Side-chain preferences of a minibinder against a Deinococcus CHRD domain-containing protein

A glutamate in a loop near the end of the target chain gave this site its character: a negative charge with an arginine nearby and a pair of leucines just along the chain. Beside it lay a face of β-strands rich in serine, threonine, asparagine and glutamine. The target was a CHRD domain-containing protein from Deinococcus, and the sequence used may represent one domain of it.

Target sequence: MNRLTLSTLAGLALTFTACGQLQMTTNYSVNLTGGTSGVALGTGQANLTLTGHTLTVLGTFNNLTTAATAAHLYGPGETESAASVSLALTIDQVTNGARSGRISGTFTLTDQQIAWLNNRQMYVDLHAGTTRISGVVERLLQ

Starting binder: SAMELLQSWLQYMAKKQEMVEEAEGNPEGLAKSDEFSAKHGPEQAKNFAEYMRLQREQEAAEAAQ

The structures were modeled rather than measured, so every effect on binding described here is a prediction.

The 65-residue binder laid two helices across the site, with helix 2 reaching that glutamate, target Glu138. Each variant was built on the template, meaning the best design so far, and compared with it. All mutations were in the binder.

Variant 1. Tyr12His + Arg56Asn ranked far lower than the starting design. Binder Arg56 had formed a salt bridge with target Glu138, while Tyr12 only grazed target Gln45. The variant could not be placed reliably on the target. Losing the charge pair may have mattered, but neither mutation was tested alone.

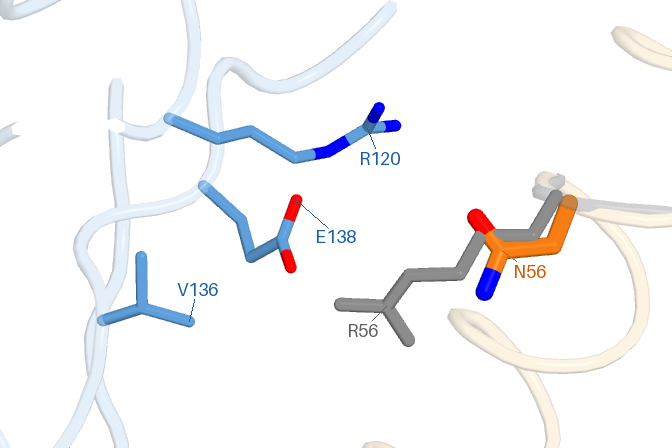
Arg56Asn overlaid on the template's pose, with the old side chain gray, the new one orange, and target Arg120, Val136 and Glu138 blue. Each close-up shows one of several predicted models, with close polar atoms joined by dashes; some don't hold up in repeat predictions, and the text doesn't count them.

Variant 2. Tyr12Ser + Arg56His was strongly disfavored by the calculation, and no dependable binding arrangement emerged. Histidine is shorter than arginine and mostly uncharged, so it was probably a poor partner for target Glu138, although the loss of binder Tyr12 could also have contributed.

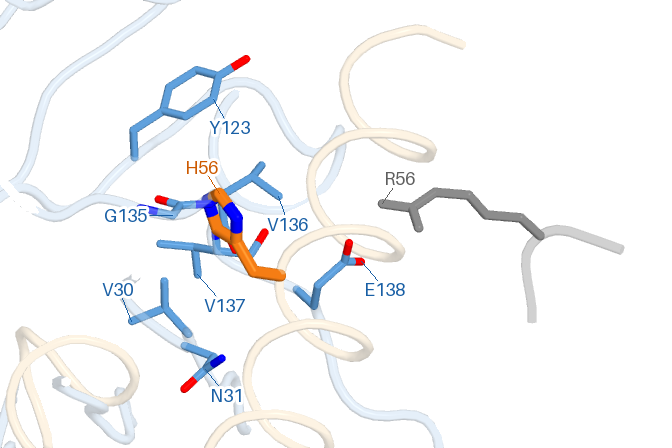
Arg56His overlaid on the template's pose, near target Tyr123, Val136 and Glu138.

Variant 3. With Phe48Gln + Gln55Trp, computed binding went down sharply. Binder Phe48 had rested against target Ser29, Val30, Asn31 and Glu138, whereas Gln55 hardly reached target Leu141. The new complex was too uncertain to interpret, but a flexible amide would plausibly cover that patch less well than a broad ring.

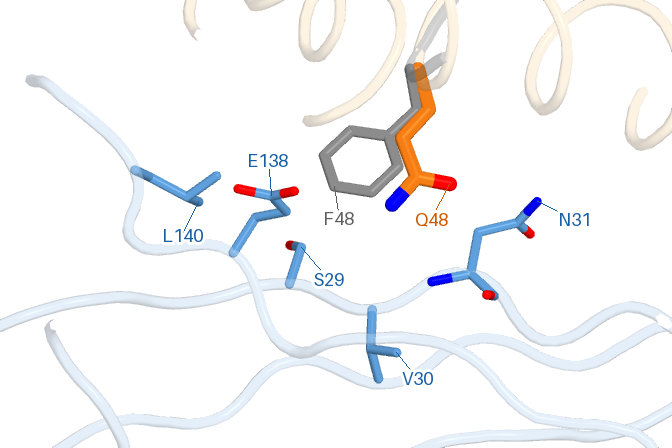
Phe48Gln overlaid on the template's pose, among target Ser29, Val30, Asn31 and Glu138.

Variant 4. Glu59Pro was predicted to be highly deleterious and left the binder's placement unresolved. It removed a salt bridge to target Arg120. Proline also lacks the backbone amide hydrogen that helices rely on, so it may have distorted helix 2.

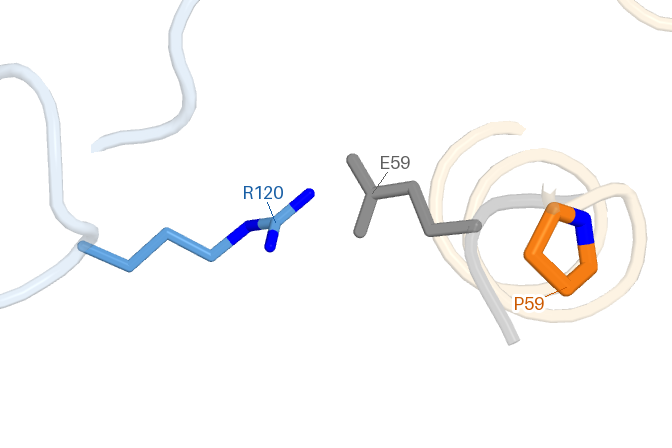
Glu59Pro overlaid on the template's pose, beside target Arg120.

Variant 5. Gln17Phe ranked far higher and became the template. On helix 1, the glutamine had touched target Leu58 and hydrogen-bonded to its backbone. The phenylalanine lay across target Asn47, Leu58, Gly59 and Thr60, and binder Phe48 gained contact with target Leu140. Glycine leaves a strand's surface open, so nonpolar coverage here was probably worth more than the hydrogen bond.

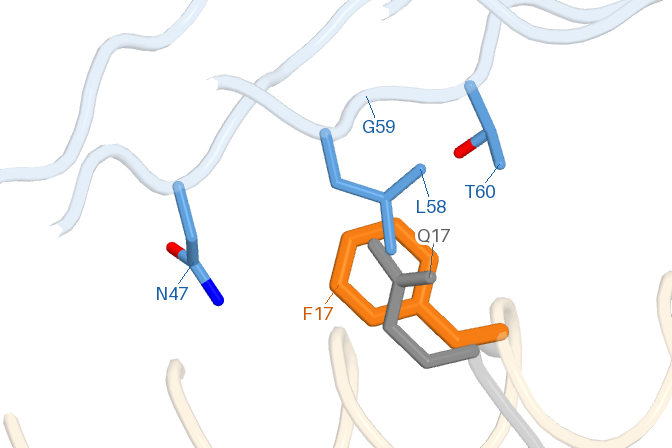
Gln17Phe with target Asn47, Leu58, Gly59 and Thr60.

Variant 6. Phe48Leu + Arg56Ser was predicted to diminish binding greatly, and it yielded no trustworthy complex. The binder gave up both the ring spanning target Ser29, Val30, Asn31, Glu138 and Leu140 and the charge paired with target Glu138. Either loss could have been responsible.

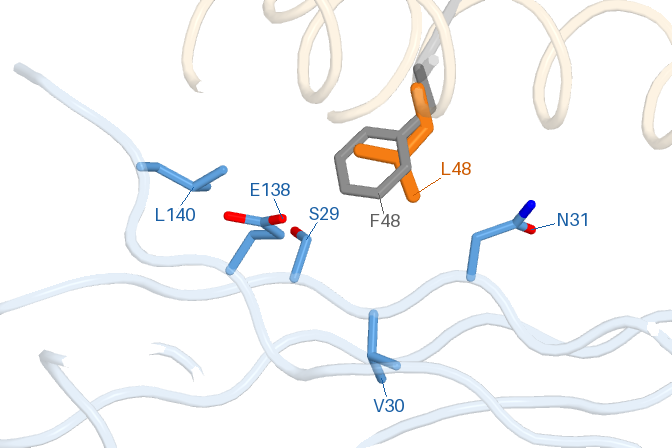
Phe48Leu with target Ser29, Val30, Asn31, Glu138 and Leu140.

Variant 7. The calculation strongly disfavored Gln55Asp + Glu59Gln. Binder position 55 exchanged packing against target Leu141 for a salt bridge to target Arg120, but brought a negative charge close to target Glu138. At position 59, the salt bridge to Arg120 became a hydrogen bond. Repulsion and lost contacts together may have outweighed the new charge pair.

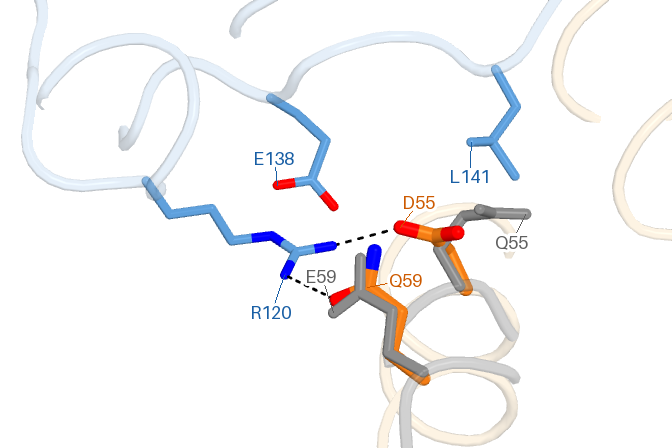
Gln55Asp + Glu59Gln with target Arg120, Glu138 and Leu141.

Variant 8. Lys16Leu + Ala45Arg was predicted to be beneficial, and both mutations were carried forward. Binder Lys16 had hydrogen-bonded to target Thr60 and Asn62; the leucine instead leaned on target Gln45, while binder Val20 gained contact with Thr60. On helix 2, Ala45 had scarcely reached target Asn31, but arginine lay against both Asn31 and Val39. The added packing apparently offset contacts lost by binder Trp9 and Phe48, though neither mutation could be credited alone.

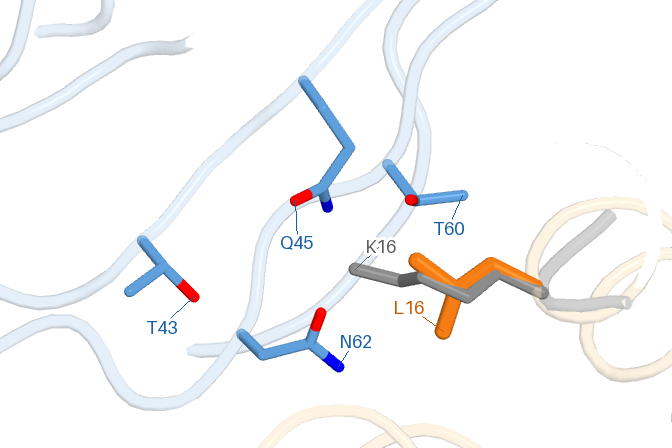
Lys16Leu with target Thr43, Gln45, Thr60 and Asn62.

Variant 9. Leu6Lys + Tyr12Asn was predicted to be neutral and was not kept. Lysine preserved the contact with target Leu140, presumably through its hydrocarbon stem, and added a hydrogen bond to the backbone of target Leu141. Binder Asn12 made no lasting contact. This tolerance pointed toward Arg56 as the costlier loss in variants 1 and 2.

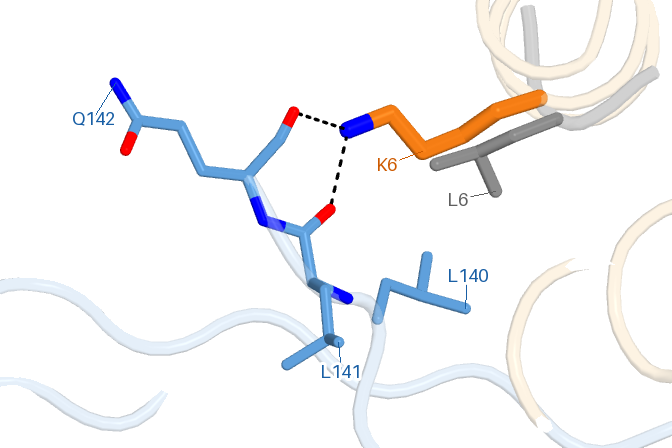
Leu6Lys with target Leu140, Leu141 and Gln142.

Variant 10. Trp9Gly + Gln55Met sent computed binding far down. Binder Trp9 had hydrogen-bonded to target Ser29 and covered target Asn31 and Gln45, and glycine replaced none of this. Since Met55 still touched target Leu141, the missing indole, perhaps with a loosened helix 1, was the likelier cause.

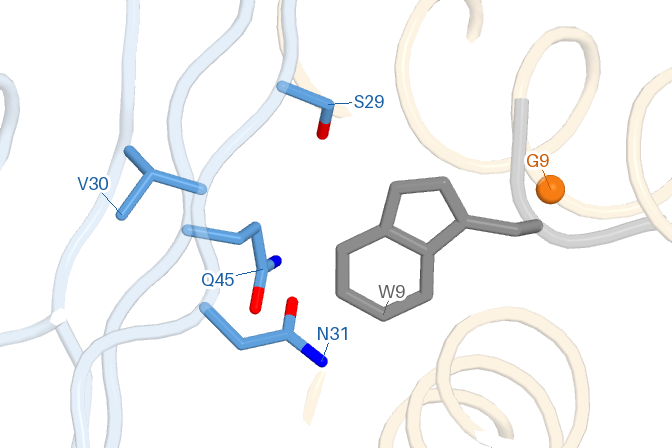
Trp9Gly with target Ser29, Val30, Asn31 and Gln45.

Variant 11. Arg45Gln + Met52Gln ranked about level with the template, which stayed in place. The binder's new Gln45 kept contact with target Asn31 and hydrogen-bonded to it, but no longer reached target Val39. Binder Gln52 added a hydrogen bond while remaining against target Glu138. Such bonds may have gained little because water offers similar ones.

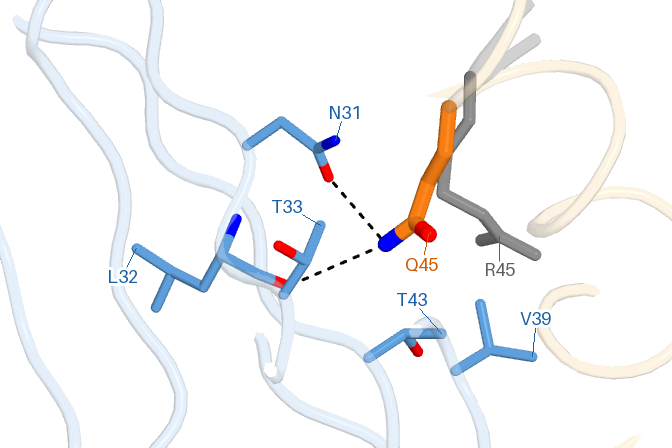
Arg45Gln with target Asn31, Thr33, Val39 and Thr43.

Variant 12. Asp34Thr + Tyr51Ala left computed binding essentially unchanged and was not adopted. Threonine retained the aspartate's hydrogen bond to target Asn62, but not its contacts with target Ser100 and Asn63. Alanine gave up the tyrosine's packing against target Leu140 and its bond to the Leu141 backbone. New contacts elsewhere, including binder Met52 against Leu140, may have compensated.

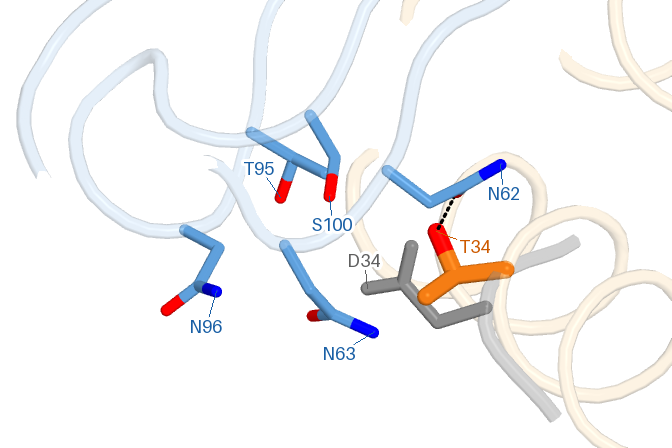
Asp34Thr with target Asn62, Asn63 and Ser100.

Variant 13. Leu6Val + Trp9Thr ranked much lower. Valine still met target Leu140, but threonine held none of the tryptophan's contacts, and binder Met13 lost touch with target Ala46 and Asn47. As in variant 10, a small residue at position 9 seemed unable to reach the strands.

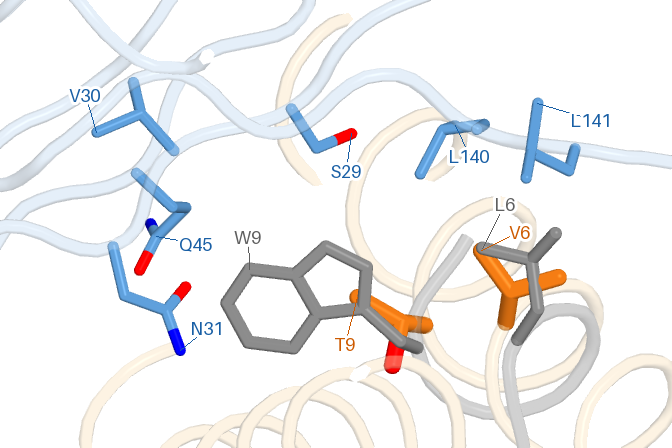
Leu6Val + Trp9Thr with target Ser29, Asn31, Gln45 and Leu140.

Variant 14. Asp34Thr alone was neutral in the calculation, so the template kept its aspartate. The hydrogen bond from this position to target Asn62 again survived, and binder Ser37 replaced Ser33 as another partner of Asn62. This polar patch appeared to accept alternative arrangements.

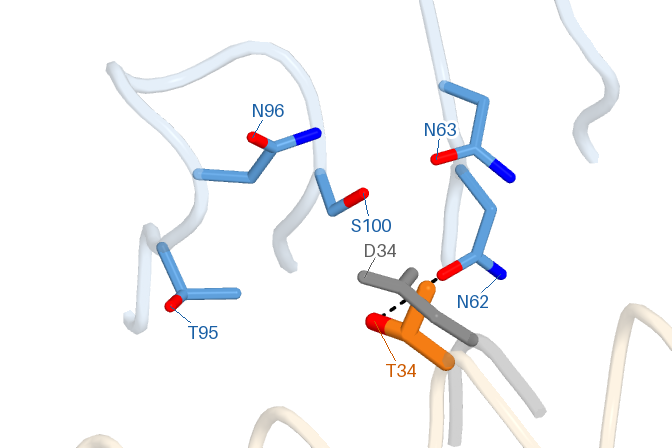
Asp34Thr with target Asn62, Asn63, Thr95, Asn96 and Ser100.

Variant 15. Phe17Leu ranked about the same, and phenylalanine was retained. Leucine lost contact with target Asn47 but still covered target Leu58, Gly59 and Thr60. Hydrophobic bulk, more than aromaticity, therefore seemed to explain the gain in variant 5.

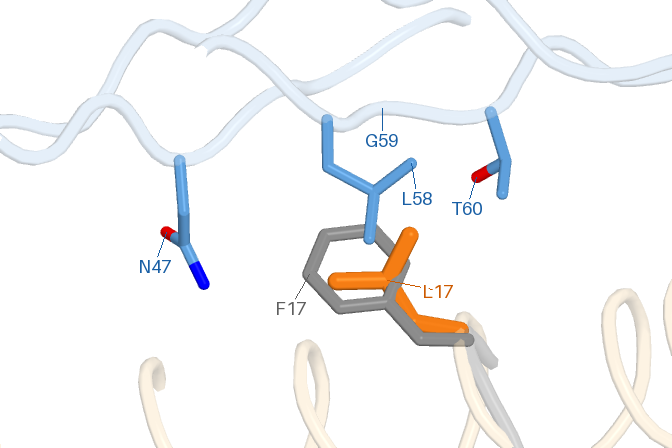
Phe17Leu with target Asn47, Leu58, Gly59 and Thr60.

Variant 16. Glu24Asp + Phe48Leu was predicted to be strongly deleterious. In the binder's loop, either acid at position 24 merely brushed target Gln93. Leu48, however, kept only a glancing contact with target Asn31 in place of the ring's broad footprint, and binder Trp9 lost its packing there too. Position 48 thus probably needed the ring in a way that position 17 did not.

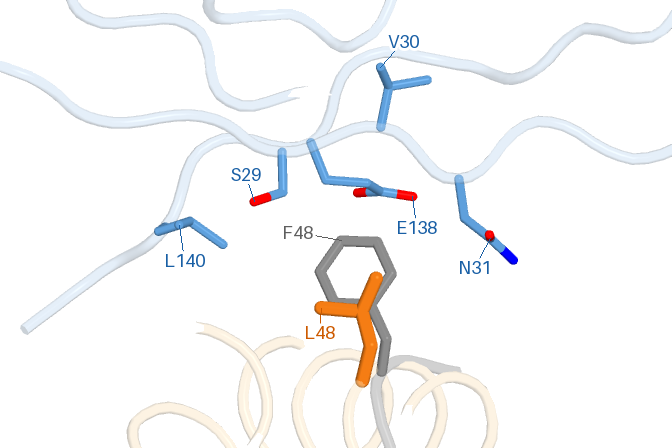
Phe48Leu with target Ser29, Val30, Asn31 and Glu138.

Variant 17. Met52Leu + Gln55Lys was predicted to boost binding and became the template. Leucine sat against target Glu138 as methionine had. Lysine kept the contact with target Leu141 and added a hydrogen bond to the backbone of target Arg139, although binder Glu59 lost its salt bridge to target Arg120. The new bond and a positive charge near Glu138 may have helped, but the two mutations were not separated.

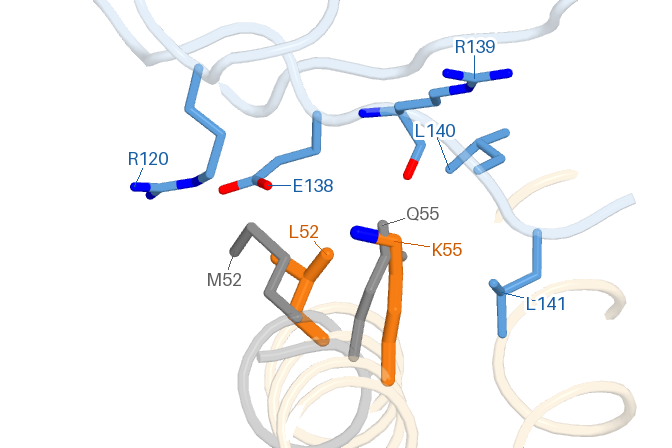
Met52Leu + Gln55Lys with target Arg120, Glu138, Arg139 and Leu141.

Variant 18. Ser33Asn made no appreciable difference to computed binding and was not carried forward. Asparagine kept a side-chain hydrogen bond to target Asn62 but lost the one from its own backbone. Binder Ser37 gained a bond to Asn62, possibly balancing the exchange.

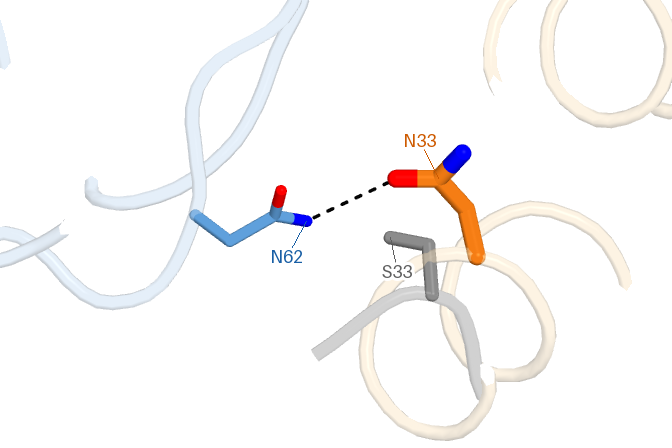
Ser33Asn with target Asn62.

Variant 19. Arg45Leu + Tyr51Gln was heavily disfavored by the calculation, with no reliable placement on the target. Binder Arg45 had covered target Asn31 and Val39, and Tyr51 had engaged target Leu140 and Leu141. Each position had tolerated a different replacement, in variants 11 and 12, so the old contacts did not readily explain so large a drop.

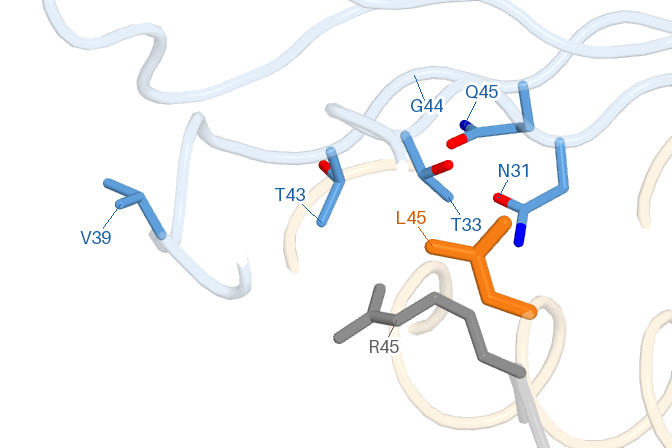
Arg45Leu with target Asn31, Thr33, Val39 and Thr43.

The best design overall was variant 17, which carried Lys16Leu + Gln17Phe + Ala45Arg + Met52Leu + Gln55Lys. It ranked far higher than the start, and its interface was predicted with confidence.

Final binder: SAMELLQSWLQYMAKLFEMVEEAEGNPEGLAKSDEFSAKHGPEQRKNFAEYLRLKREQEAAEAAQ

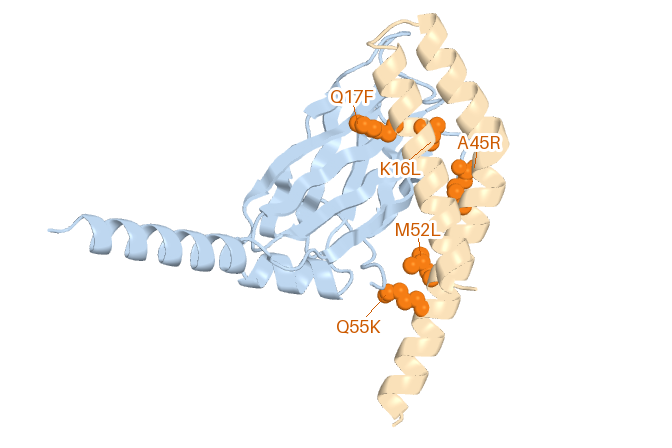
The final complex, with the target pale blue, the binder pale orange and the side chains that differ from the start as orange spheres.

The predictions favored broad side chains laid across the target's strands. Binder Trp9 against target Ser29, Asn31 and Gln45, and binder Phe48 between those strands and target Glu138, appeared to carry the interface, together with phenylalanine or leucine at position 17 over target Leu58 and Thr60. Near Glu138, the calculation preferred designs with positive charge, keeping binder Arg56 and adding Lys55 alongside Leu52. Binder Leu16 and Arg45 were likewise favored as a pair. Positions 33 and 34 accepted other polar residues that could bond to target Asn62, and positions 6 and 12 also showed some latitude.

The predictions argued against small residues at binder position 9, loss of the ring at 48 or the arginine at 56, and proline at 59. They also disfavored Asp55 combined with Gln59, and Leu45 combined with Gln51. Of these warnings, only the one against proline rested on a mutation tested alone.